Antibody Fv design against an ASCH domain-containing protein

Target, an ASCH domain-containing protein from the Patescibacteria group: MTKTHTVSIREVDRKFFKAIKDGTKITETRAATEKYRAIKEGDILDFVCGKDHVQKKVVGVKLFRTVEEMAGELGIKQIMPFVNSLEEMKQIYYSFPNYKEKIEEFGLVVFELE

Starting Fv, numbered sequentially along each chain: VH: EVKLEESGGGLVQPGGSMKLSCVASRFNIDGQIMNWVRQSPEKGLEWVAQIKHEDIGYATHYAESVKGRFTISRDDSKSSVYLQMNNLRAEDTGIYYCTGRTFRNWGQGTLVTVSA VL: DIVMTQAAPSVPVTPGESVSISCRSSKSLVDSMGQNELYWFLQRPGQSPQLLIYRASTRRSGVPDRFSGSGSGTAFTLRISRVEAEDVGVYYCMQKRQVPYTFGAGTKLELK

Predicted starting complex, target first:
Amino acid sequence: MTKTHTVSIREVDRKFFKAIKDGTKITETRAATEKYRAIKEGDILDFVCGKDHVQKKVVGVKLFRTVEEMAGELGIKQIMPFVNSLEEMKQIYYSFPNYKEKIEEFGLVVFELE
Amino acid sequence: EVKLEESGGGLVQPGGSMKLSCVASRFNIDGQIMNWVRQSPEKGLEWVAQIKHEDIGYATHYAESVKGRFTISRDDSKSSVYLQMNNLRAEDTGIYYCTGRTFRNWGQGTLVTVSA
Amino acid sequence: DIVMTQAAPSVPVTPGESVSISCRSSKSLVDSMGQNELYWFLQRPGQSPQLLIYRASTRRSGVPDRFSGSGSGTAFTLRISRVEAEDVGVYYCMQKRQVPYTFGAGTKLELK
Repeated sequence: MTKTHTVSIREVDRKFFKAIKDGTKITETRAATEKYRAIKEGDILDFVCGKDHVQKKVVGVKLFRTVEEMAGELGIKQIMPFVNSLEEMKQIYYSFPNYKEKIEEFGLVVFELE
Repeated sequence: EVKLEESGGGLVQPGGSMKLSCVASRFNIDGQIMNWVRQSPEKGLEWVAQIKHEDIGYATHYAESVKGRFTISRDDSKSSVYLQMNNLRAEDTGIYYCTGRTFRNWGQGTLVTVSA
Repeated sequence: DIVMTQAAPSVPVTPGESVSISCRSSKSLVDSMGQNELYWFLQRPGQSPQLLIYRASTRRSGVPDRFSGSGSGTAFTLRISRVEAEDVGVYYCMQKRQVPYTFGAGTKLELK
């Protein structure tokens, strides 16, 4: 059974929303909390930034323990197209409320998109 | 829809060389890990080589059976992956596939026959 | 290297029957997040391998629910309920826990 999940993107991150919409960003990553662990291959993600929406199909799901492990497998560019270092990527994740702690507790989930 | 297409296979004598190509369409391989897998009646499916992405210096890994003889490379501007095969042996005979990080997308394969 | 063993080289089946295909690994395939890095492929005659199940139990989108994967650690099973003629082919397991990635020798599903 296919489900649709809303995934909010902050206004300050609108460049990532635009990259998802134009197809240059083909992955989405989140701390692997219960909400995001519930998302399965075949489901639809409805990305919302302000009043703007774009829907993408999940064609793959994988868990990672750490940002380092995830970036080593996927590449920084595939995760965050405008980011050039692991440290910068970590700073972006840790800018979300409690995300360092959430990642340490739950790990990360990666959704591959179409 | 993602499409991978291998080419460059054919007949070659033992000790010879051959270069395989894999071109992706409707699929951006930039930043993706890519693999070569081969198949023969004797050994079945055998992973051959992997090339990672620019962020980690295009790091490569090889099956022991081909190490030192095969070189995987990529040209992201052409959405292509290559396999340079040197000092070919009879046991290298098989169908060669390229596939991505998740092994979801495979080409149709290209046949390599190493025979005197 | 992690050795992948599929003990049965072939399994004859009558359409409508259920069948199980076994795969064992020489080392645990569990990663740091508790995921089993075990993959199942079907290769139909004249075709490229196609991914059916990833990480032991997750069906690829578009794969019928009569295919299911189970198992953990070193022992894994692919179950096909109500086998259909289109299911004929060779089933391979593969580990992606560590390079070199390695495949089982395959199990051929044949109609009786």

All structures here are models, and every effect on binding is computed rather than measured.

1. Problem: What does light R60T, in CDR-L2, do to the starting design? Solution: It is predicted to be damaging, so the starting design remains the parent sequence. Light R60 only grazes target E41, and with threonine in its place the complex cannot be modeled reliably. A positive charge near that glutamate may be useful, but so faint a contact does not establish the cause.

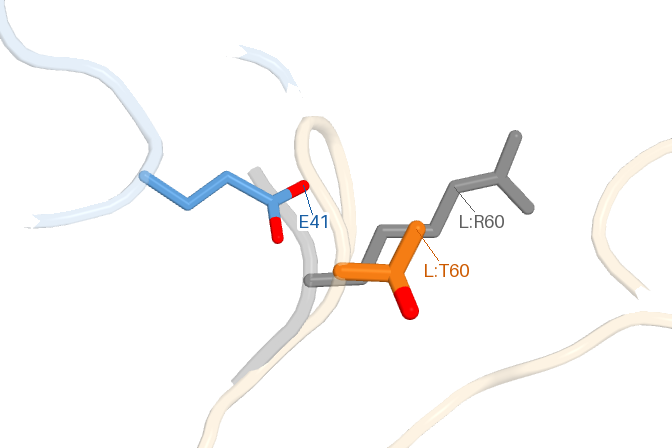
Light R60T beside target E41, with the old side chain in gray, the new one in orange and the target in blue. These views use one predicted model apiece and draw its polar contacts as dashes; the text follows the consensus of the predictions, so the two can differ.

2. Problem: How does heavy K52R + light N36S, in CDR-H2 and CDR-L1, compare with the parent sequence? Solution: This candidate is a better predicted binder and becomes the parent sequence. Heavy K52 hardly reaches target G72, whereas the longer arginine forms a hydrogen bond to its backbone. Light position 36 has no stable contact with the target before or after, and heavy D55 stops resting against target G75. The new hydrogen bond is a tempting explanation, but the mutations arrive together, so neither can take the credit alone.

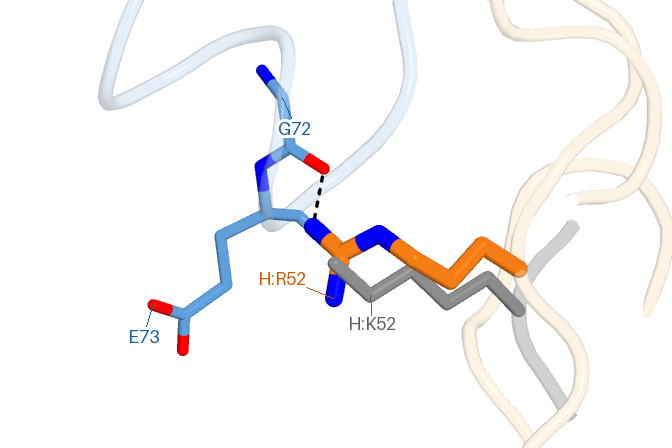
Heavy K52R with target G72 and E73.

3. Problem: What happens when heavy G31N adds a side chain to CDR-H1? Solution: The mutation is expected to enhance affinity, and it is carried forward. The glycine only skims target L74, G75 and Q78, while the asparagine lies against target K77. Its neighbors adjust: heavy D30 gives up its packing and salt bridge with target K77, and heavy Q32 no longer leans on target Q78. In exchange, heavy N28 gains a hydrogen bond to the backbone of target T24, and heavy D55 returns to target G75. The fit of the whole loop seems to matter more than the lost salt bridge.

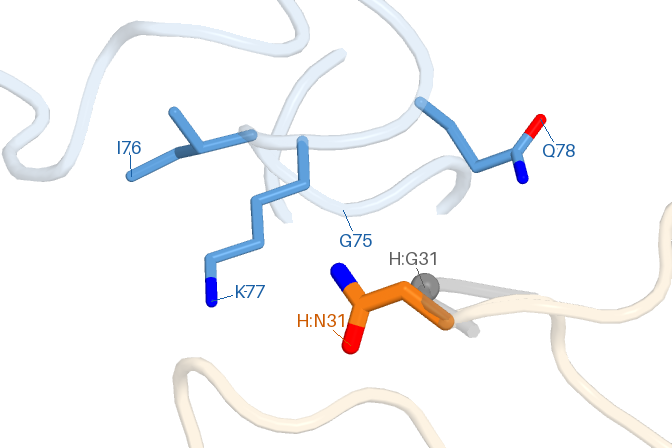
Heavy G31N with target G75, I76, K77 and Q78.

4. Problem: Light Y54F removes a hydroxyl group from a framework residue. How does the candidate fare? Solution: It is less likely to bind, by the model, and the tyrosine stays. Light Y54 sits against target E41 and forms hydrogen bonds to that residue and to the backbone of target V61. Phenylalanine fits against target E41 and G60 but can make neither bond. Elsewhere, heavy R104 gains a salt bridge to target E112, and heavy N28 loses its bond to target T24. The hydroxyl probably satisfies polar groups that a bare ring merely covers.

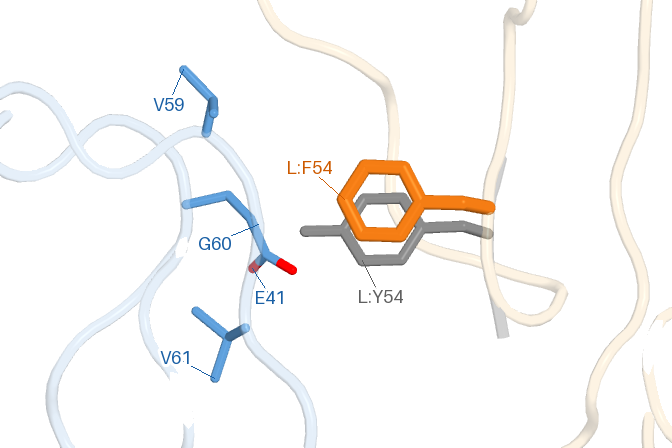
Light Y54F with target E41, V59, G60 and V61.

5. Problem: What follows when light R55L exchanges a charged side chain in CDR-L2 for a nonpolar one? Solution: The change is computed to be highly favorable, and this candidate is the new parent sequence. Light R55 donates a hydrogen bond to the backbone of target V61, but it also presses against target K62, bringing like charges together. Leucine gives up the bond and keeps the packing, with no charge to repel the lysine. Heavy T102 now meets target E112 and light Y54 meets target G60, although light E37 ends up near the similarly charged target E73. Relief of the repulsion at target K62 is the likeliest reason for the gain.

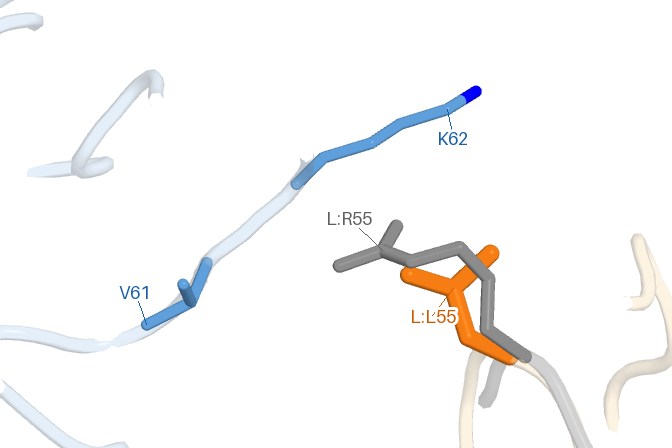
Light R55L with target V61 and K62.

6. Problem: What is the effect of heavy R101F + light M33A, in CDR-H3 and CDR-L1? Solution: The pair is predicted to be severely damaging and is dropped. Heavy R101 lies along target E73 and L74 and forms a salt bridge with target E112, while phenylalanine retains only the contact with E73. Light M33 spans target L63, F64 and R65, and the shorter alanine no longer reaches R65. The hydrogen bonds from heavy N28 to target T24 and from heavy D30 to target Q78 also disappear, as does the contact of heavy T102 with target E112. Both mutations thin the interface, and their shares of the harm cannot be separated.

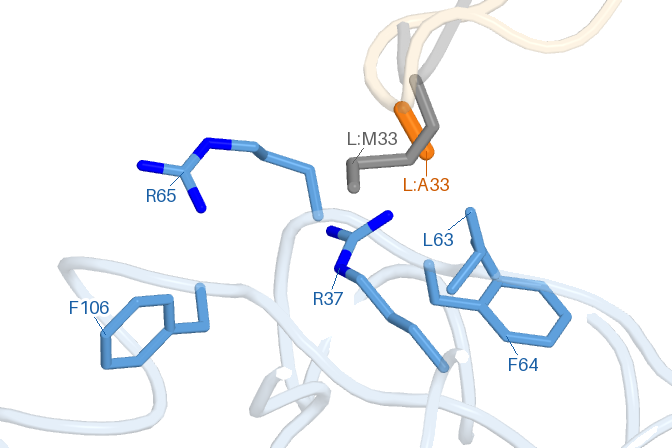
Light M33A with target R37, L63, F64, R65 and F106.

7. Problem: Light D31E lengthens an acidic side chain in CDR-L1. What does the model make of it? Solution: It is predicted to be tolerated, with no clear gain, so the parent sequence is unchanged. The aspartate brushes target K62 and L63, and the glutamate brushes only L63. Keeping the charge while altering a marginal contact apparently makes little difference.

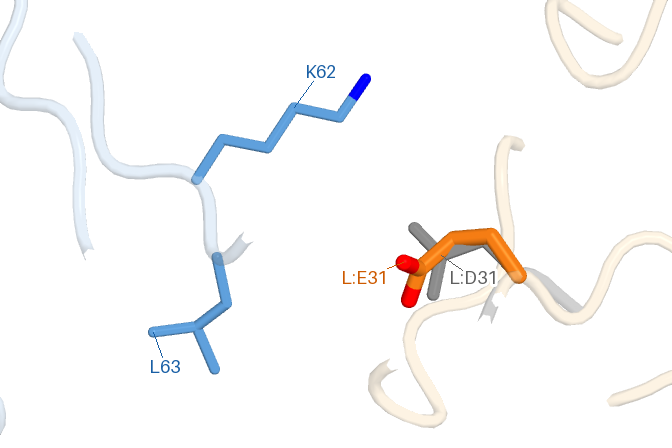
Light D31E with target K62 and L63.

8. Problem: What comes of adding a methyl group next door, with light S32T? Solution: Affinity is expected to stay about the same, and the serine is retained. Either residue forms a hydrogen bond to target E69 and uses its own backbone to bond to target R65. Threonine also nestles against target E69, but that extra contact seems to add little once the polar interactions are in place.

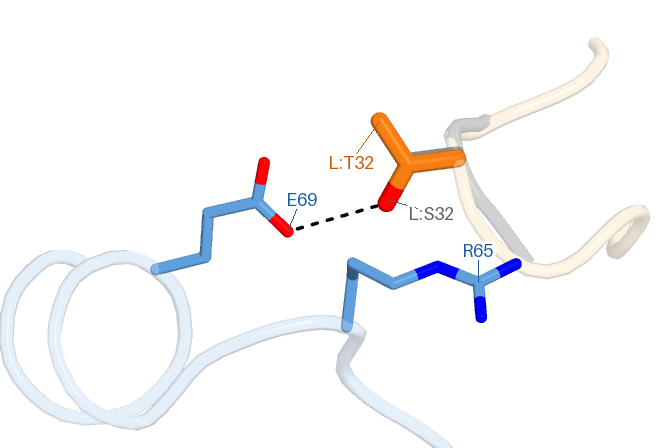
Light S32T with target R65 and E69.

9. Problem: How does light D31G, which removes that position's side chain, compare with the parent sequence? Solution: It is a far poorer predicted binder and is set aside. The aspartate's slight touch on target K62 and L63 is gone, which hardly explains so large an effect. However, the heavy chain also loses hydrogen bonds, from N28 to target T24, from D30 to target Q78 and from H53 to target A71. Since glutamate is tolerated here, an acidic side chain may help position CDR-L1, or glycine may make the loop too flexible, shifting how the whole Fv sits.

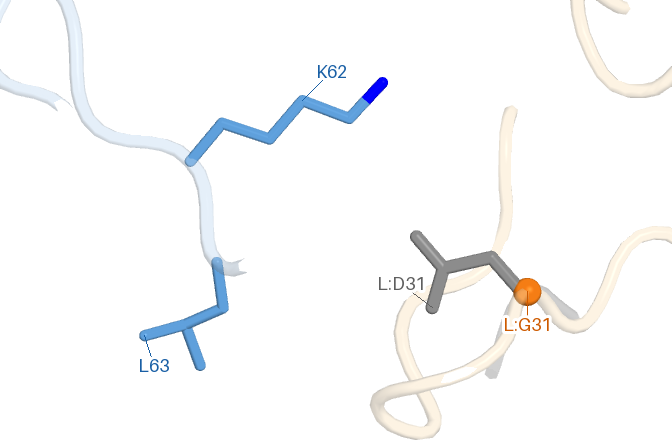
Light D31G with target K62 and L63.

10. Problem: What does heavy R101E, a charge reversal in CDR-H3, do? Solution: It is expected to reduce affinity sharply, so the arginine stays. In the parent sequence, heavy R101 rests on target E73 and L74 and pairs with target E112. The candidate yields no dependable bound structure, so its contacts are unknown. A reasonable inference is that glutamate both forfeits the salt bridge and is repelled by this acidic patch.

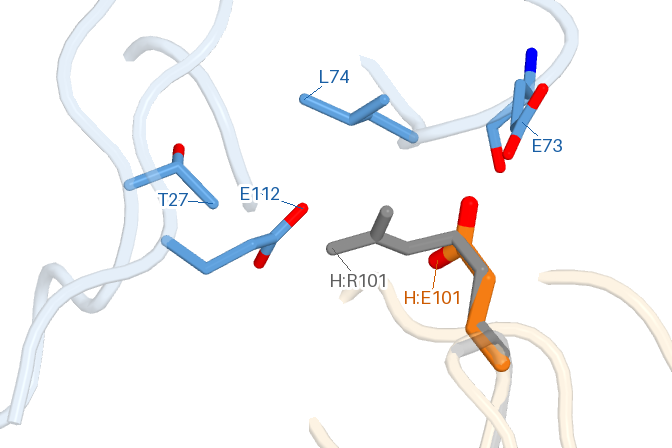
Heavy R101E, overlaid on the pose of the parent sequence, with target T27, E73, L74 and E112.

11. Problem: How does the design respond to heavy R52L in CDR-H2? Solution: The mutation is computed to be neutral and is not adopted. Leucine loses the arginine's hydrogen bond to the backbone of target G72 and makes no lasting contact of its own. Target K77 switches its salt bridge from heavy E54 to heavy D30, and heavy T102 leaves target E112. The bond from heavy R52 therefore looks dispensable, which is a further reason not to assume that it explains the gain in candidate 2.

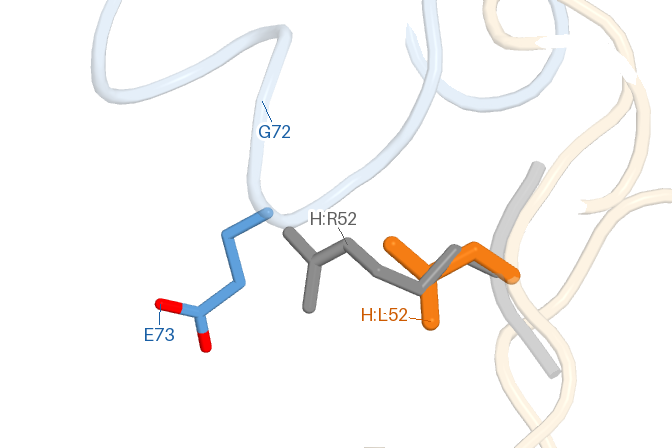
Heavy R52L with target G72 and E73.

12. Problem: Heavy D55E + light L55F enlarges a residue in both CDR-H2 and CDR-L2. What is the result? Solution: By the model, this candidate is much less likely to bind, and the parent sequence stands. Locally, little seems amiss. Heavy E55 keeps the aspartate's packing against target G75 and I76 and its bond to the I76 backbone, and adds a bond to the backbone of target K77. Light F55, like leucine, lies against target K62. Farther off, heavy R104 gains a salt bridge to target E41, but heavy N28 loses its bond to target T24, and heavy H53 loses its bond to target A71 and its packing against target G72. Added bulk may displace the heavy loops, though which mutation is responsible remains unresolved.

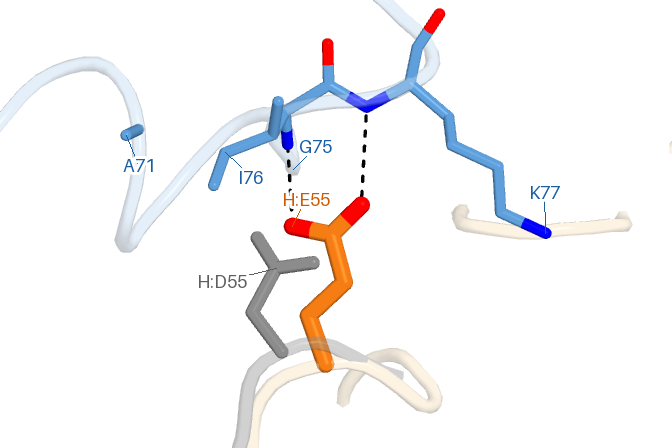
Heavy D55E with target A71, G75, I76 and K77.

13. Problem: What about an aromatic ring in CDR-H2, with heavy R52F? Solution: This is computed to be unfavorable, and it is not kept. Phenylalanine only grazes target G72, where arginine bonds to the backbone. That loss is unlikely to be the whole cause, because leucine loses the same bond without penalty. Here the hydrogen bonds from heavy H53 to target A71 and from heavy N28 to target T24 also go, suggesting that the rigid ring disturbs the seating of the heavy loops.

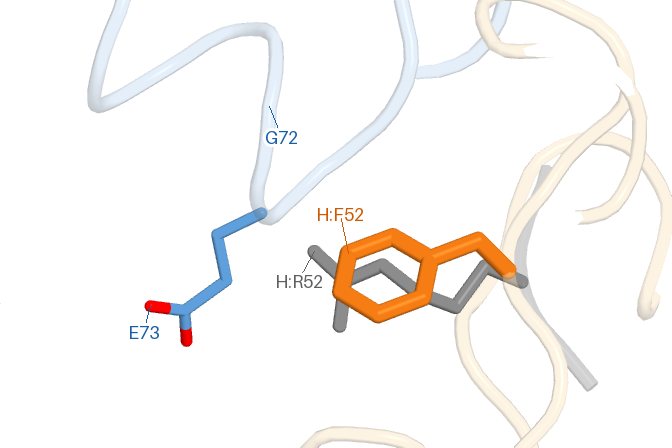
Heavy R52F with target G72 and E73.

14. Problem: What happens when heavy F27L trades a ring in CDR-H1 for a smaller nonpolar side chain? Solution: The candidate is a comparable predicted binder, so the parent sequence is kept. Heavy F27 rests against target I26, whereas leucine finds no consistent partner. This nonpolar contact appears to contribute little.

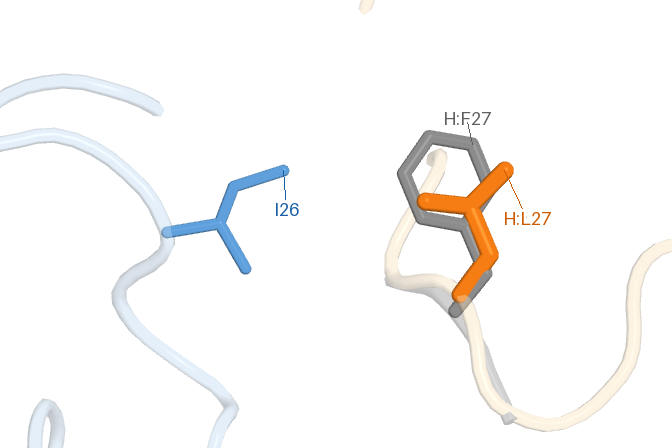
Heavy F27L with target I26.

The best design overall is candidate 5, which carries heavy G31N + heavy K52R + light N36S + light R55L. It is a far better predicted binder than the starting Fv, and its interface is modeled with confidence.

Final sequence: VH: EVKLEESGGGLVQPGGSMKLSCVASRFNIDNQIMNWVRQSPEKGLEWVAQIRHEDIGYATHYAESVKGRFTISRDDSKSSVYLQMNNLRAEDTGIYYCTGRTFRNWGQGTLVTVSA VL: DIVMTQAAPSVPVTPGESVSISCRSSKSLVDSMGQSELYWFLQRPGQSPQLLIYLASTRRSGVPDRFSGSGSGTAFTLRISRVEAEDVGVYYCMQKRQVPYTFGAGTKLELK

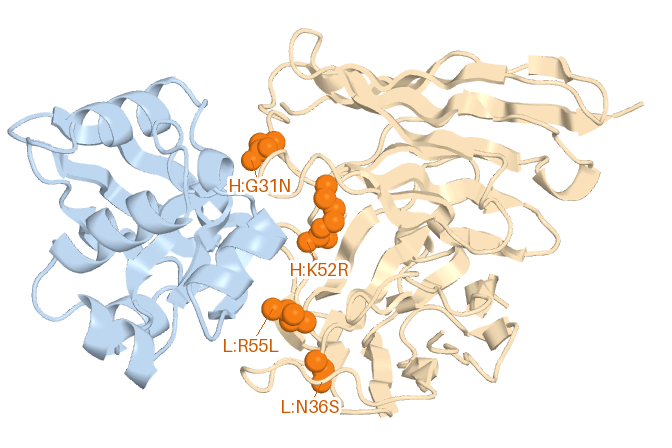
The whole final complex, with the target in pale blue, the binder in pale orange and the side chains that differ from the start as orange spheres.

On the light chain, the predictions favor a moderately sized, uncharged residue such as leucine at position 55, against target K62, and a tyrosine at position 54 that can bond to target E41 and the V61 backbone. Light position 31 accepts either acidic residue, and position 32 accepts serine or threonine beside target R65 and E69. Light M33 covers target L63 to R65, although its contribution is not tested alone.

On the heavy chain, they favor arginine at position 101, facing target E73 and E112, and asparagine at position 31, against target K77. Heavy H53 and D55 hold the target backbone between A71 and I76, and the bond from heavy N28 to target T24 is missing in several poorer candidates, perhaps as a sign of altered seating. Heavy positions 27 and 52 both tolerate leucine.

The predictions argue against a positive charge at light 55, glycine at light 31, phenylalanine at light 54 or heavy 52, threonine at light 60 and a negative charge at heavy 101. They also disfavor the combinations heavy R101F + light M33A and heavy D55E + light L55F.